Antibody Fv variants against the Grb14 Ras-associating domain

The target was the Ras-associating domain of mouse growth factor receptor-bound protein 14 (Grb14).

Target sequence: KKQVIKVYSEDETSRALEVPSDITARDVCQLLILKNHYVDDNSWTLFEHLSHIGLERTVEDHELPTEVLSHWGVEEDNKLYLRKNYA

Starting Fv, numbered sequentially along each chain: VH: EVQLVESGGGLVQPGRSLRLSCTASGFTFRDYQMSWVRQAPGKGLEWVAEILRFPSFHHTEYAESVKGRFTISRDDSKSIVYLQMNSLRTEDTALYYCTRENRKLNEKRGRVDSFMDVWGKGTTVTVSS VL: DIQMTQSPSSVSASVGDRVTITCRASQSVRALLNWYQQKPGKAPKLLIYAASTLQSGVPSRFSGSGSGTDFTLTISSLQPEDFASYFCQQYYSLVVTFGGGTKVEME

Predicted starting complex, target first:
């Protein structure tokens, strides 16, 4: 089964990807790295941004972004971001 | 020798279906993104579809003009890319090329460059009453 | 979709001429643009990738420039084997698009 997920970049541009419902966050990162022509240096991660409460967290590699999105309320302005995780 | 050979083209009536095949040799097929590009008689190039591999699935993208009617797929064990073309229209008449995408790391610019470096000779599809 | 507009659609030129072909994108594609050459009856061949980088084996008389929306392919001194059609291709968006092509033919 496929589902559309929308992922934002730091400049607030976005990509809508049709992916399997069981895609991992790691595979979403790898797909976006490829589509954005980024260098894959293992620093890219997904972040969940819960706009209505101002919280943000890292989505771990093994998590399913489709499940993350399934917990969002319909009117909530929540987003997934692809960002570099600076050390 | 790196080679792509298309087959399966022919003359069909509108509304019918065709399946194109592209057989790859001379490289590790499963490591490359593959695409179909078509060229109507006397016209320019039109990208049709692409397919790439990830550990758990094959990601695909389609031109709007064919979305919902065409399906790209691949069989990595046989080194073949397919294009299933359903509900064919006269405007689908074209020479269909199979292409391989190469990718190069550009460390100085912090990006990966991408281009179609291998093309087949094409297979002709004619959709006519 | 990002529209790619090439000009001119055709040009008549002689061996030794400087030929310039332009490609304009409907929105910025940064430097994510390739150029292909297609001779009659043949498949396209990659000339330039990433706007300005020559593919291996391509003669230095070919050069590419530009970024954003405006791109140029230049042949500094046209040779007999350069009579062909030329296509730009952006790969910035998920949907790949080509320009309409420019035919370079003998005057």
């Amino acid at each position: 089964k496929k589902q559309v997920i929308k992922v934002y970049s730091e400049d607030e541009t976005s990509r809508a990807l049709e992916v399997p419902s069981d895609i991992t966050a790691r595979d979403v990162c790898q797909l976006l790295i490829l589509k954005n022509h980024y260098v894959d240096d293992n620093s890219w991660t997904l972040f969940e941004h819960l706009s209505h409460i101002g919280l943000e967290r890292t989505v771990e590699d093994h998590e399913l972004p489709t499940e993350v999105l399934s917990h969002w309320g319909v009117e909530e302005d929540n987003k997934l971001y692809l960002r570099k995780n600076y050390a | 020798e790196v080679q792509l050979v298309e087959s399966g083209g022919g003359l069909v009536q509108p509304g019918r279906s065709l399946r194109l095949s592209c057989t790859a040799s001379g490289f590790t097929f499963r490591d490359y993104q593959m695409s179909w590009v078509r060229q109507a008689p006397g016209k320019g190039l039109e990208w049709v579809a692409e397919i790439l591999r990830f550990p758990s699935f094959h990601h695909t993208e389609y031109a709007e003009s064919v979305k919902g009617r065409f399906t790209i797929s691949r069989d990595d064990s046989k080194s073949i890319v397919y294009l299933q073309m359903n509900s064919l229209r006269t405007e689908d008449t074209a020479l269909y090329y199979c292409t391989r995408e190469n990718r190069k790391l550009n460390e100085k610019r912090g990006r990966v460059d991408s281009f179609m470096d291998v093309w087949g000779k094409g297979t002709t599809v004619t959709v006519s009453s | 979709d990002i529209q790619m507009t090439q000009s001119p659609s055709s040009v008549s030129a002689s061996v030794g001429d400087r030929v310039t072909i332009t490609c304009r994108a409907s929105q910025s594609v940064r430097a994510l643009l390739n150029w292909y050459q297609q001779k009659p009856g043949k498949a396209p061949k990659l000339l330039i990738y990433a706007a300005s980088t020559l593919q291996s084996g391509v003669p230095s008389r070919f050069s590419g420039s530009g970024s954003g929306t405006d791109f140029t392919l230049t042949i500094s001194s046209l040779q007999p084997e350069d009579f062909a059609s030329y296509f730009c291709q952006q790969y910035y968006s998920l949907v790949v698009t080509f320009g309409g092509g420019t035919k370079v033919e003998m005057e």

All structures and binding effects described here were predicted by computation, and none was measured at the bench.

The first candidate changed heavy-chain phenylalanine 57, which lay against target Pro20 and Ile23, to tyrosine. Predicted binding was improved, and this became the running best. The ring kept both partners, while heavy-chain Lys67 gained a salt bridge to target Glu18 and light-chain Leu94 met target Leu17. The hydroxyl had no evident partner, so the benefit may have come from a small adjustment in seating.

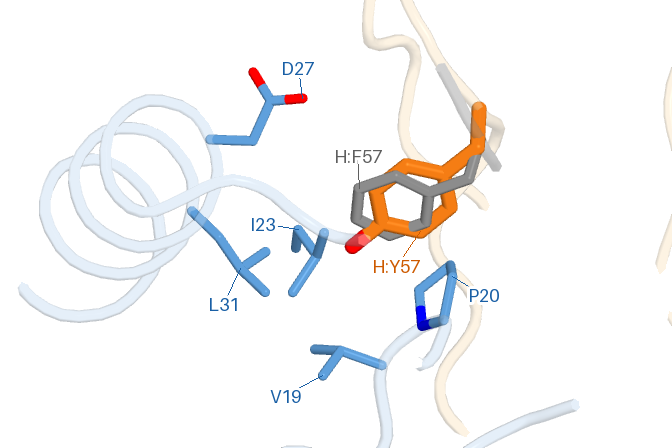
Heavy-chain phenylalanine 57 (gray) to tyrosine (orange), with target Pro20, Ile23 and Asp27 in blue. These views use one predicted model apiece and draw its polar contacts as dashes; a bond that most other predictions lack is treated as absent in the text.

Heavy-chain arginine 103, which touched target Leu34 and hydrogen-bonded to its backbone, was changed to leucine. Predicted binding was essentially unchanged, and the edit was not kept. Leucine lost the hydrogen bond and only grazed Leu34, suggesting that this contact contributed little.

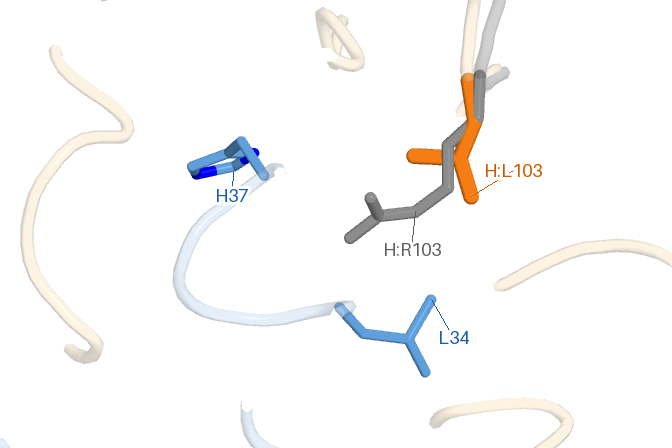
Heavy-chain arginine 103 to leucine, beside target Leu34 and His37.

The next candidate combined heavy-chain phenylalanine 54 to leucine, light-chain leucine 32 to tyrosine and light-chain valine 96 to tyrosine. Phe54 had covered target Gln30, Leu31 and Leu34, Leu32 had touched target His37, and Val96 had no lasting contact. The set was predicted to be advantageous and was carried forward. Leu54 and Tyr32 retained the old partners, and Tyr96 reached target Lys35 with a hydrogen bond. That bond was a plausible contributor, but no edit could be credited separately.

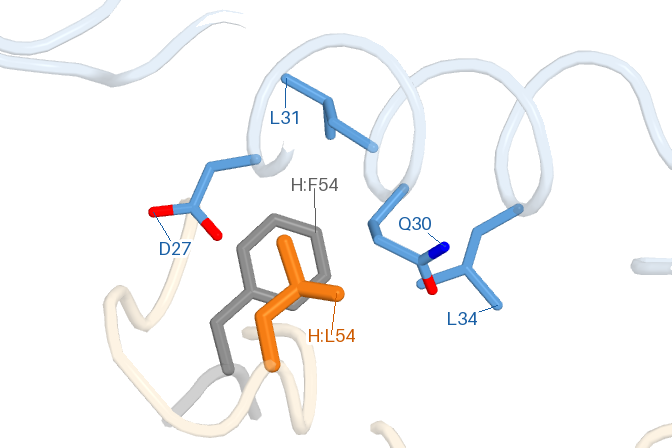
Heavy-chain phenylalanine 54 to leucine, with target Gln30, Leu31 and Leu34.

Heavy-chain leucine 52, in only glancing contact with target Leu31, Leu34 and Lys35, became isoleucine. This was predicted to be helpful and joined the running best. Ile52 settled against Leu34, perhaps because branching nearer the backbone fitted that helical surface better. Nearby, heavy-chain Pro55 met target Arg26 and Gln30, heavy-chain Leu54 traded target Gln30 and Leu31 for Asp27, and heavy-chain Glu50 lost its salt bridge to target Lys35.

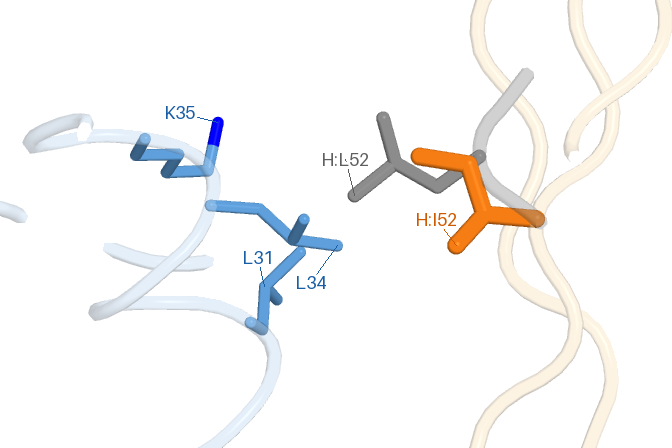
Heavy-chain leucine 52 to isoleucine, with target Leu31, Leu34 and Lys35.

Heavy-chain arginine 111, resting on target His37 and Tyr38, was changed to leucine. Predicted binding was slightly reduced, so arginine stayed. Leucine merely brushed target Asn36, His37 and Val39, and probably lacked the reach to lie along this loop.

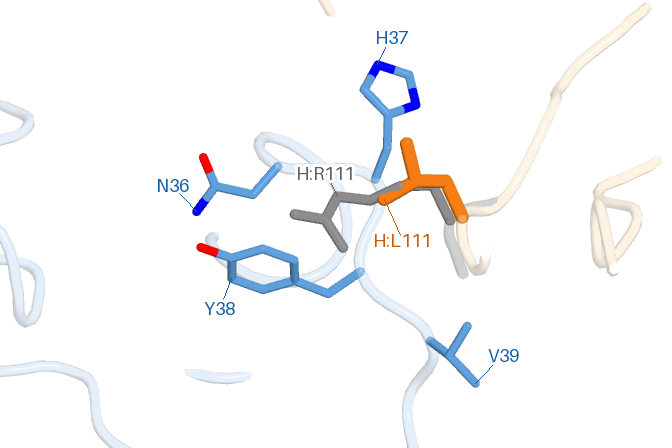
Heavy-chain arginine 111 to leucine, near target Asn36 through Val39.

Another candidate took heavy-chain tyrosine 57, then against target Pro20, Ile23 and Asp27, to asparagine. The edit was predicted to be damaging and was dropped. Asparagine scarcely reached Pro20, and neighboring heavy-chain residues lost contacts with target Arg26 and Asp27. Salt bridges gained elsewhere apparently could not replace a broad ring over the nonpolar patch.

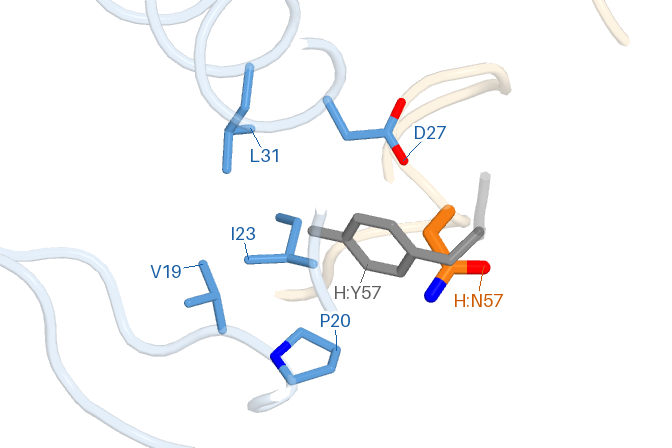
Heavy-chain tyrosine 57 to asparagine, with target Pro20, Ile23 and Asp27.

Heavy-chain leucine 54, which leaned on target Asp27, was changed to histidine. Predicted binding was reduced, and leucine remained. Histidine hydrogen-bonded to Asp27, but the Fv shifted on the target, separating heavy-chain Ile52 from target Leu34 and heavy-chain Pro55 from target Arg26 and Gln30. The new bond seemingly cost more in packing than it returned.

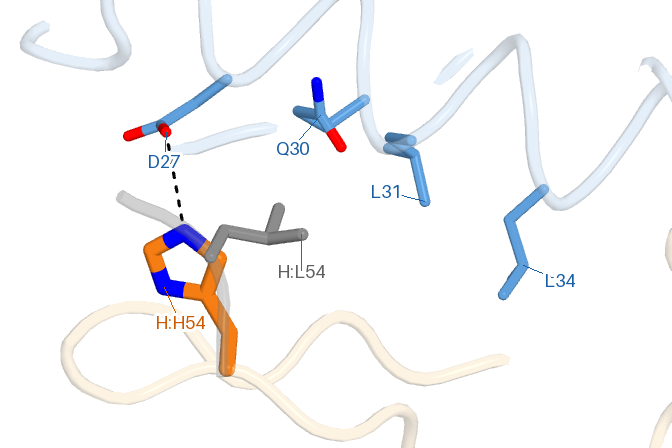
Heavy-chain leucine 54 to histidine, with target Asp27, Gln30 and Leu34.

Heavy-chain arginine 111 to glutamate reversed the charge of the residue lying on target His37 and Tyr38. It was predicted to be harmful and was set aside. Glutamate made only marginal contact with target His37 and Val39. Since leucine had also lost packing at a smaller cost, the negative charge may have added a penalty.

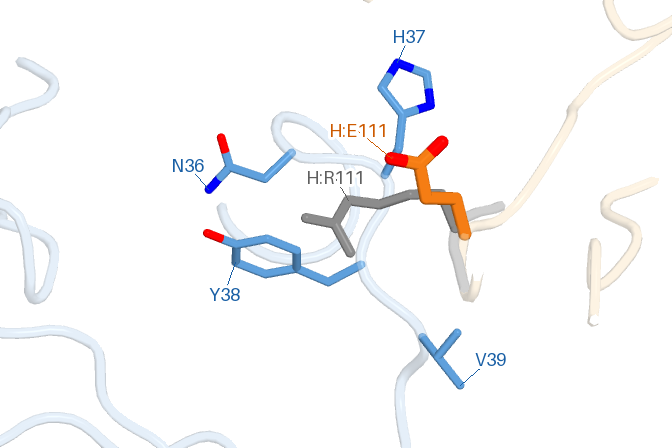
Heavy-chain arginine 111 to glutamate, near target His37, Tyr38 and Val39.

Heavy-chain leucine 54, still against target Asp27, was next changed to tyrosine. Predicted binding was reduced, leaving the running best in place. Tyrosine lay on target Gln30 and Leu34 and hydrogen-bonded to Asp40, but heavy-chain Pro55 left the helix and heavy-chain Ser56 lost its backbone hydrogen bond to target Asp27. As with histidine, a ring here appeared to unsettle its neighbors.

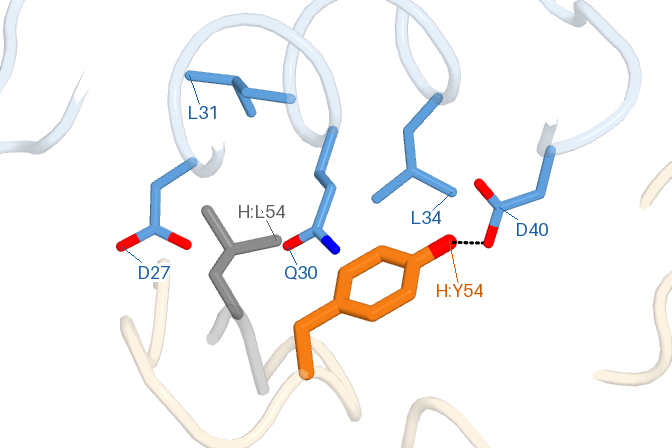
Heavy-chain leucine 54 to tyrosine, with target Gln30, Leu34 and Asp40.

Heavy-chain arginine 30, which had no persistent target contact, became serine. This was predicted to be harmless but brought no gain and was not adopted. Serine found no partner either, as expected for a position outside the interface.

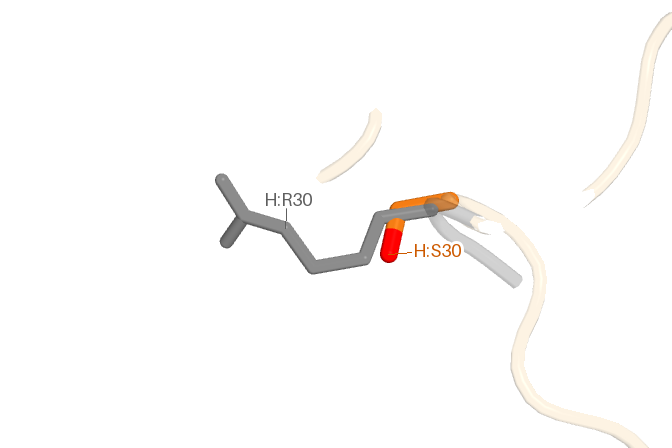
Heavy-chain arginine 30 to serine, with no target residue near enough to show.

Light-chain tyrosine 91 was changed to methionine. The tyrosine had pressed against target His37 while its backbone hydrogen-bonded to the same residue. Predicted binding was greatly improved, making this the running best. Methionine kept the backbone bond without the packing. In the heavy chain, Glu50 replaced Glu61 as the salt-bridge partner of target Lys35, Gln33 met target Leu34, and Leu54 regained target Gln30. Target His37 also lost contacts with heavy-chain Arg111 and the light-chain Tyr92 backbone. A flexible side chain may have relieved crowding around the histidine, though the contacts alone did not explain so large a gain.

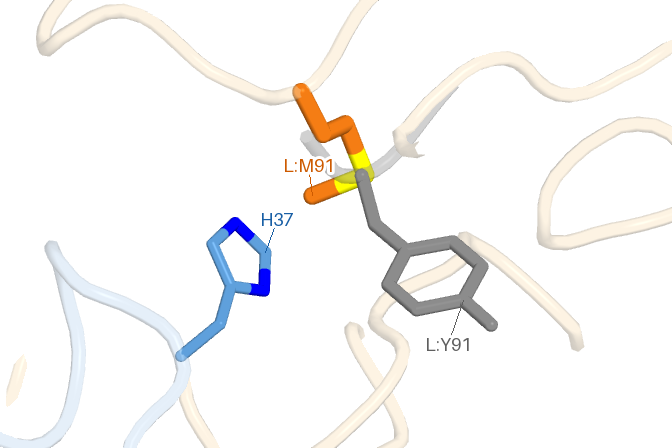
Light-chain tyrosine 91 to methionine, beside target His37.

One candidate joined heavy-chain leucine 54 to tyrosine, heavy-chain serine 56 to alanine and light-chain leucine 94 to tyrosine. Leu54 had touched target Asp27, Gln30 and Leu31, Ser56 had hydrogen-bonded to Asp27, and Leu94 had lain on target Leu17 and Lys35, with a backbone bond to the lysine. The combination was predicted to be severely damaging and was discarded. Tyr54 had no stable contact, Ala56 lost the bonds to Asp27, and Tyr94 touched target Arg15 and Lys35 without the backbone bond. A loosened hold on the helix was a likely cause, although the edits' shares could not be separated.

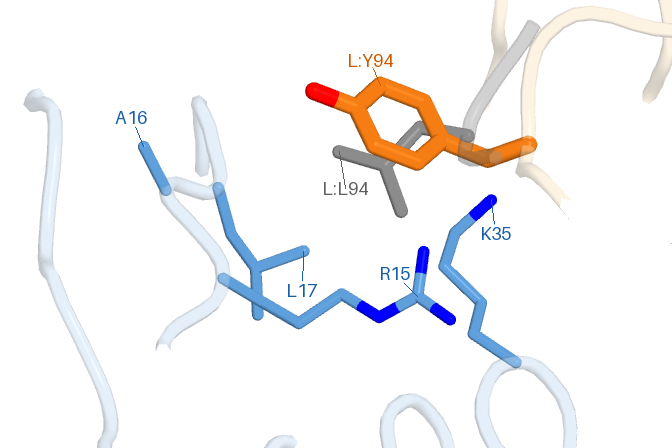
Light-chain leucine 94 to tyrosine, with target Arg15, Leu17 and Lys35.

Three heavy-chain edits came together next: glutamine 33 to valine, serine 56 to tyrosine and valine 112 to isoleucine. Gln33 had touched target Leu34, Ser56 had bonded to target Asp27, and Val112 had rested on target Val39 while its backbone bonded to His37. Predicted binding was reduced, and none was kept. Val33 hardly reached Leu34, and Tyr56 lay on target Arg26 and Asp27, keeping the backbone bond but losing the side-chain one. Ile112 preserved its contacts and added packing against His37. The losses at 33 and 56 were plausible causes, but neither was isolated.

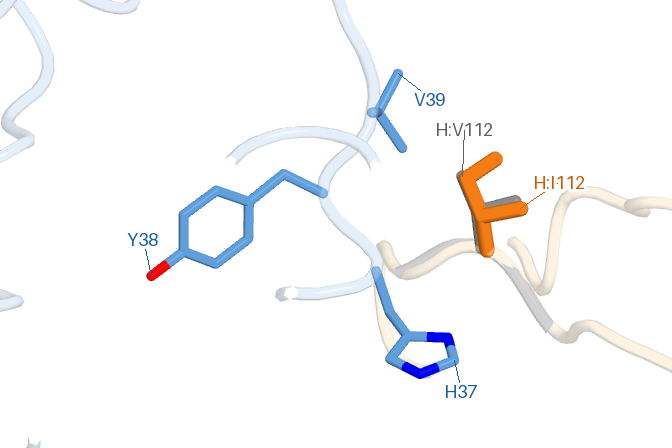
Heavy-chain valine 112 to isoleucine, with target His37, Tyr38 and Val39.

Heavy-chain valine 112, with those same contacts to target His37 and Val39, was then changed alone to leucine. The edit was predicted to be tolerated, without displacing the running best. Leucine preserved both the backbone bonds and the packing, suggesting room for a somewhat larger aliphatic residue.

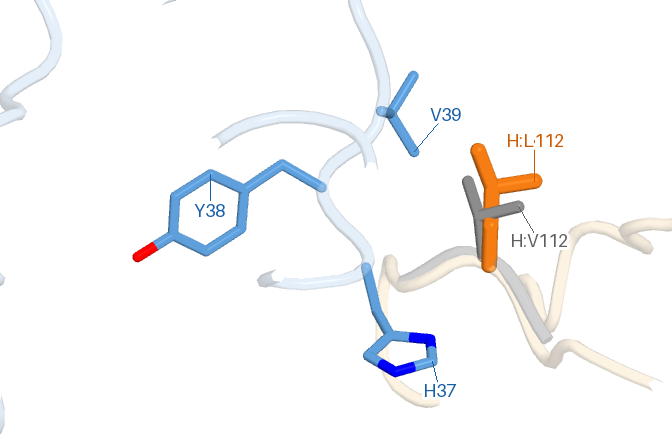
Heavy-chain valine 112 to leucine, with target His37, Tyr38 and Val39.

Light-chain leucine 94, seated on target Leu17 and Lys35, became tryptophan. This was predicted to be harmful and was not retained. The indole also reached target Arg15, Leu31 and Leu32, but the backbone bond to Lys35 disappeared, as did salt bridges to target Asp11 and Glu18 and the light-chain Tyr92 backbone bond to Arg15. Its bulk probably disturbed the surrounding polar contacts.

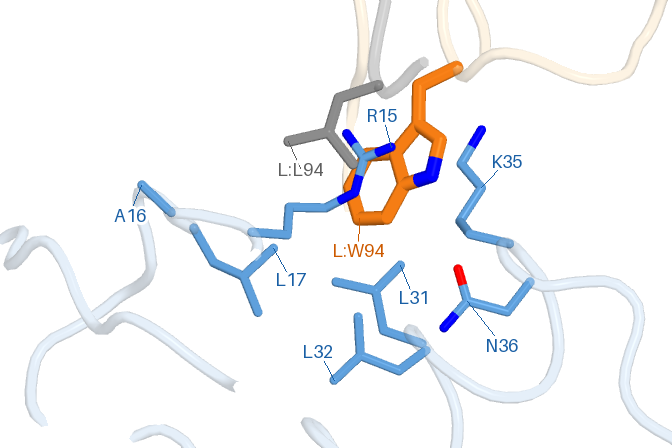
Light-chain leucine 94 to tryptophan, among target Arg15, Leu17, Leu31, Leu32 and Lys35.

Heavy-chain glutamine 33, which touched target Leu34, was changed to phenylalanine. Predicted binding was reduced, so glutamine stayed. The ring still met Leu34 and nothing was lost elsewhere, so the contacts left this result unexplained.

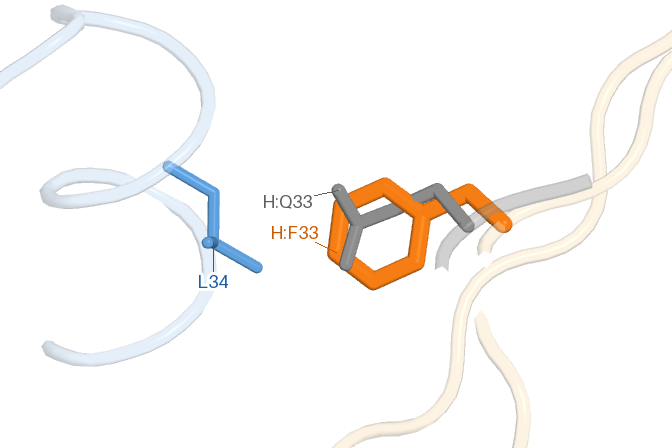
Heavy-chain glutamine 33 to phenylalanine, beside target Leu34.

Light-chain tyrosine 92, whose backbone hydrogen-bonded to target Arg15, became aspartate. Predicted binding was about unchanged, and the running best stood. The bond survived, presumably because it needed no particular side chain, and the new carboxylate formed no salt bridge with Arg15.

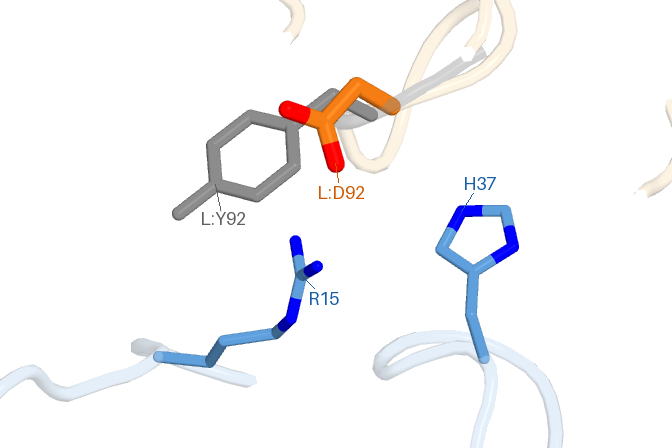
Light-chain tyrosine 92 to aspartate, with target Arg15 and His37.

Heavy-chain leucine 105, lying against target Val39, was changed to phenylalanine. The edit was predicted to be harmless but no better, and was left out. Phenylalanine covered the same valine, suggesting that either hydrophobic side chain sufficed.

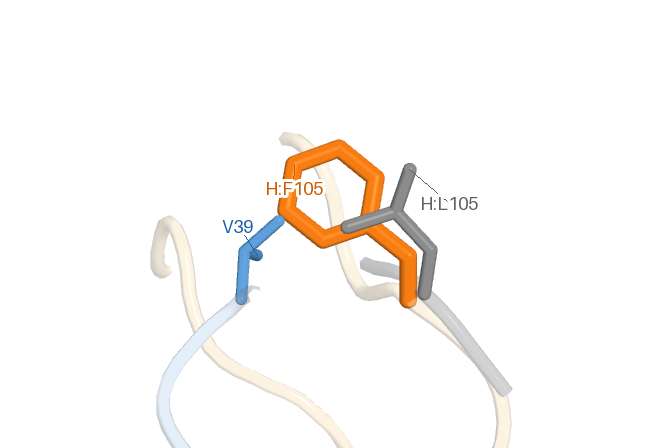
Heavy-chain leucine 105 to phenylalanine, beside target Val39.

A further candidate combined the heavy-chain edits proline 55 to serine, tyrosine 57 to histidine and histidine 59 to asparagine. Pro55 had touched target Arg26 and Gln30, Tyr57 had covered target Pro20, Ile23 and Asp27, and His59 had met target Leu31. Predicted binding was sharply reduced, and the set was rejected. Ser55 lost its hold on the target, and heavy-chain Leu54 and the Ser56 backbone released target Asp27. His57 kept Pro20 and Ile23 and hydrogen-bonded to target Asp22 and Asp27, while Asn59 still touched Leu31. Removing proline may have slackened the loop, but its effect was not tested alone.

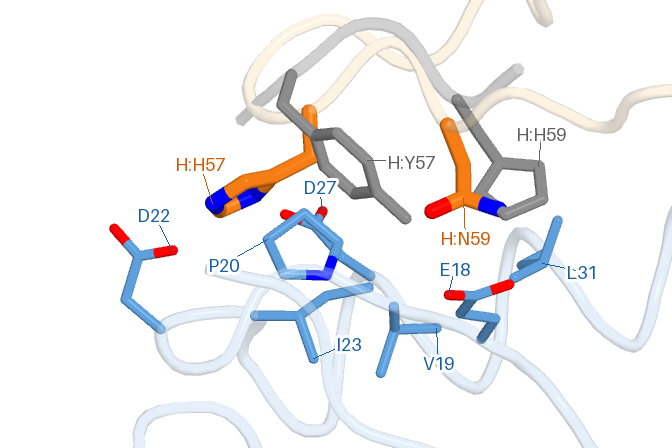
Heavy-chain tyrosine 57 to histidine and histidine 59 to asparagine, with target Pro20, Asp22, Ile23, Asp27 and Leu31.

The overall best was the candidate that introduced light-chain Met91, also carrying light-chain Tyr32 and Tyr96 and heavy-chain Ile52, Leu54 and Tyr57. Its predicted binding was greatly improved over the start, and its interface was modelled with confidence.

Final Fv: VH: EVQLVESGGGLVQPGRSLRLSCTASGFTFRDYQMSWVRQAPGKGLEWVAEIIRLPSYHHTEYAESVKGRFTISRDDSKSIVYLQMNSLRTEDTALYYCTRENRKLNEKRGRVDSFMDVWGKGTTVTVSS VL: DIQMTQSPSSVSASVGDRVTITCRASQSVRAYLNWYQQKPGKAPKLLIYAASTLQSGVPSRFSGSGSGTDFTLTISSLQPEDFASYFCQQMYSLVYTFGGGTKVEME

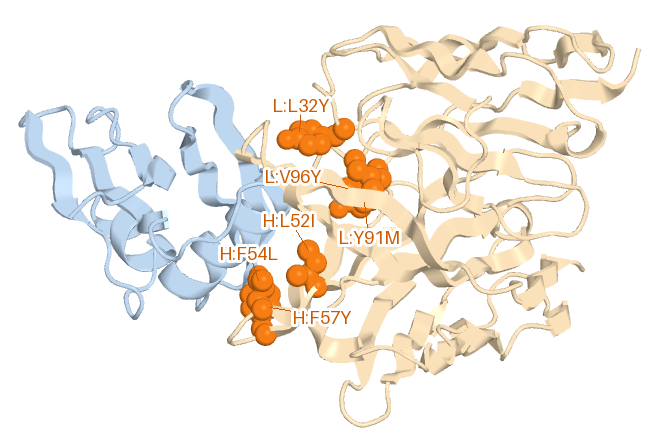
The final complex, with the target pale blue, the Fv pale orange and side chains that differ from the start as orange spheres.

Along the target helix from Arg26 to Leu34 and the adjoining Pro20 and Ile23 patch, the predictions favored a closely fitted heavy-chain CDR2. That meant aliphatic Ile52 and Leu54 and an aromatic Tyr57, with Pro55 and a hydrogen-bonding Ser56 supported less directly by combined edits. Target Lys35 was held by heavy-chain Glu50 and light-chain Leu94 and Tyr96. Around target His37, the predictions favored flexible methionine at light-chain 91 and a long, positive arginine at heavy-chain 111, alongside backbone hydrogen bonds from light-chain 91 and heavy-chain 112.

Heavy-chain 30, 103, 105 and 112 and light-chain 92 accepted the single edits tried, without predicted benefit. The predictions disfavored histidine or tyrosine at heavy-chain 54, asparagine at 57, phenylalanine at 33, glutamate or (mildly) leucine at 111, and tryptophan at light-chain 94. They generally favored preserving the neighbors' packing and backbone hydrogen bonds over adding a contact at their expense.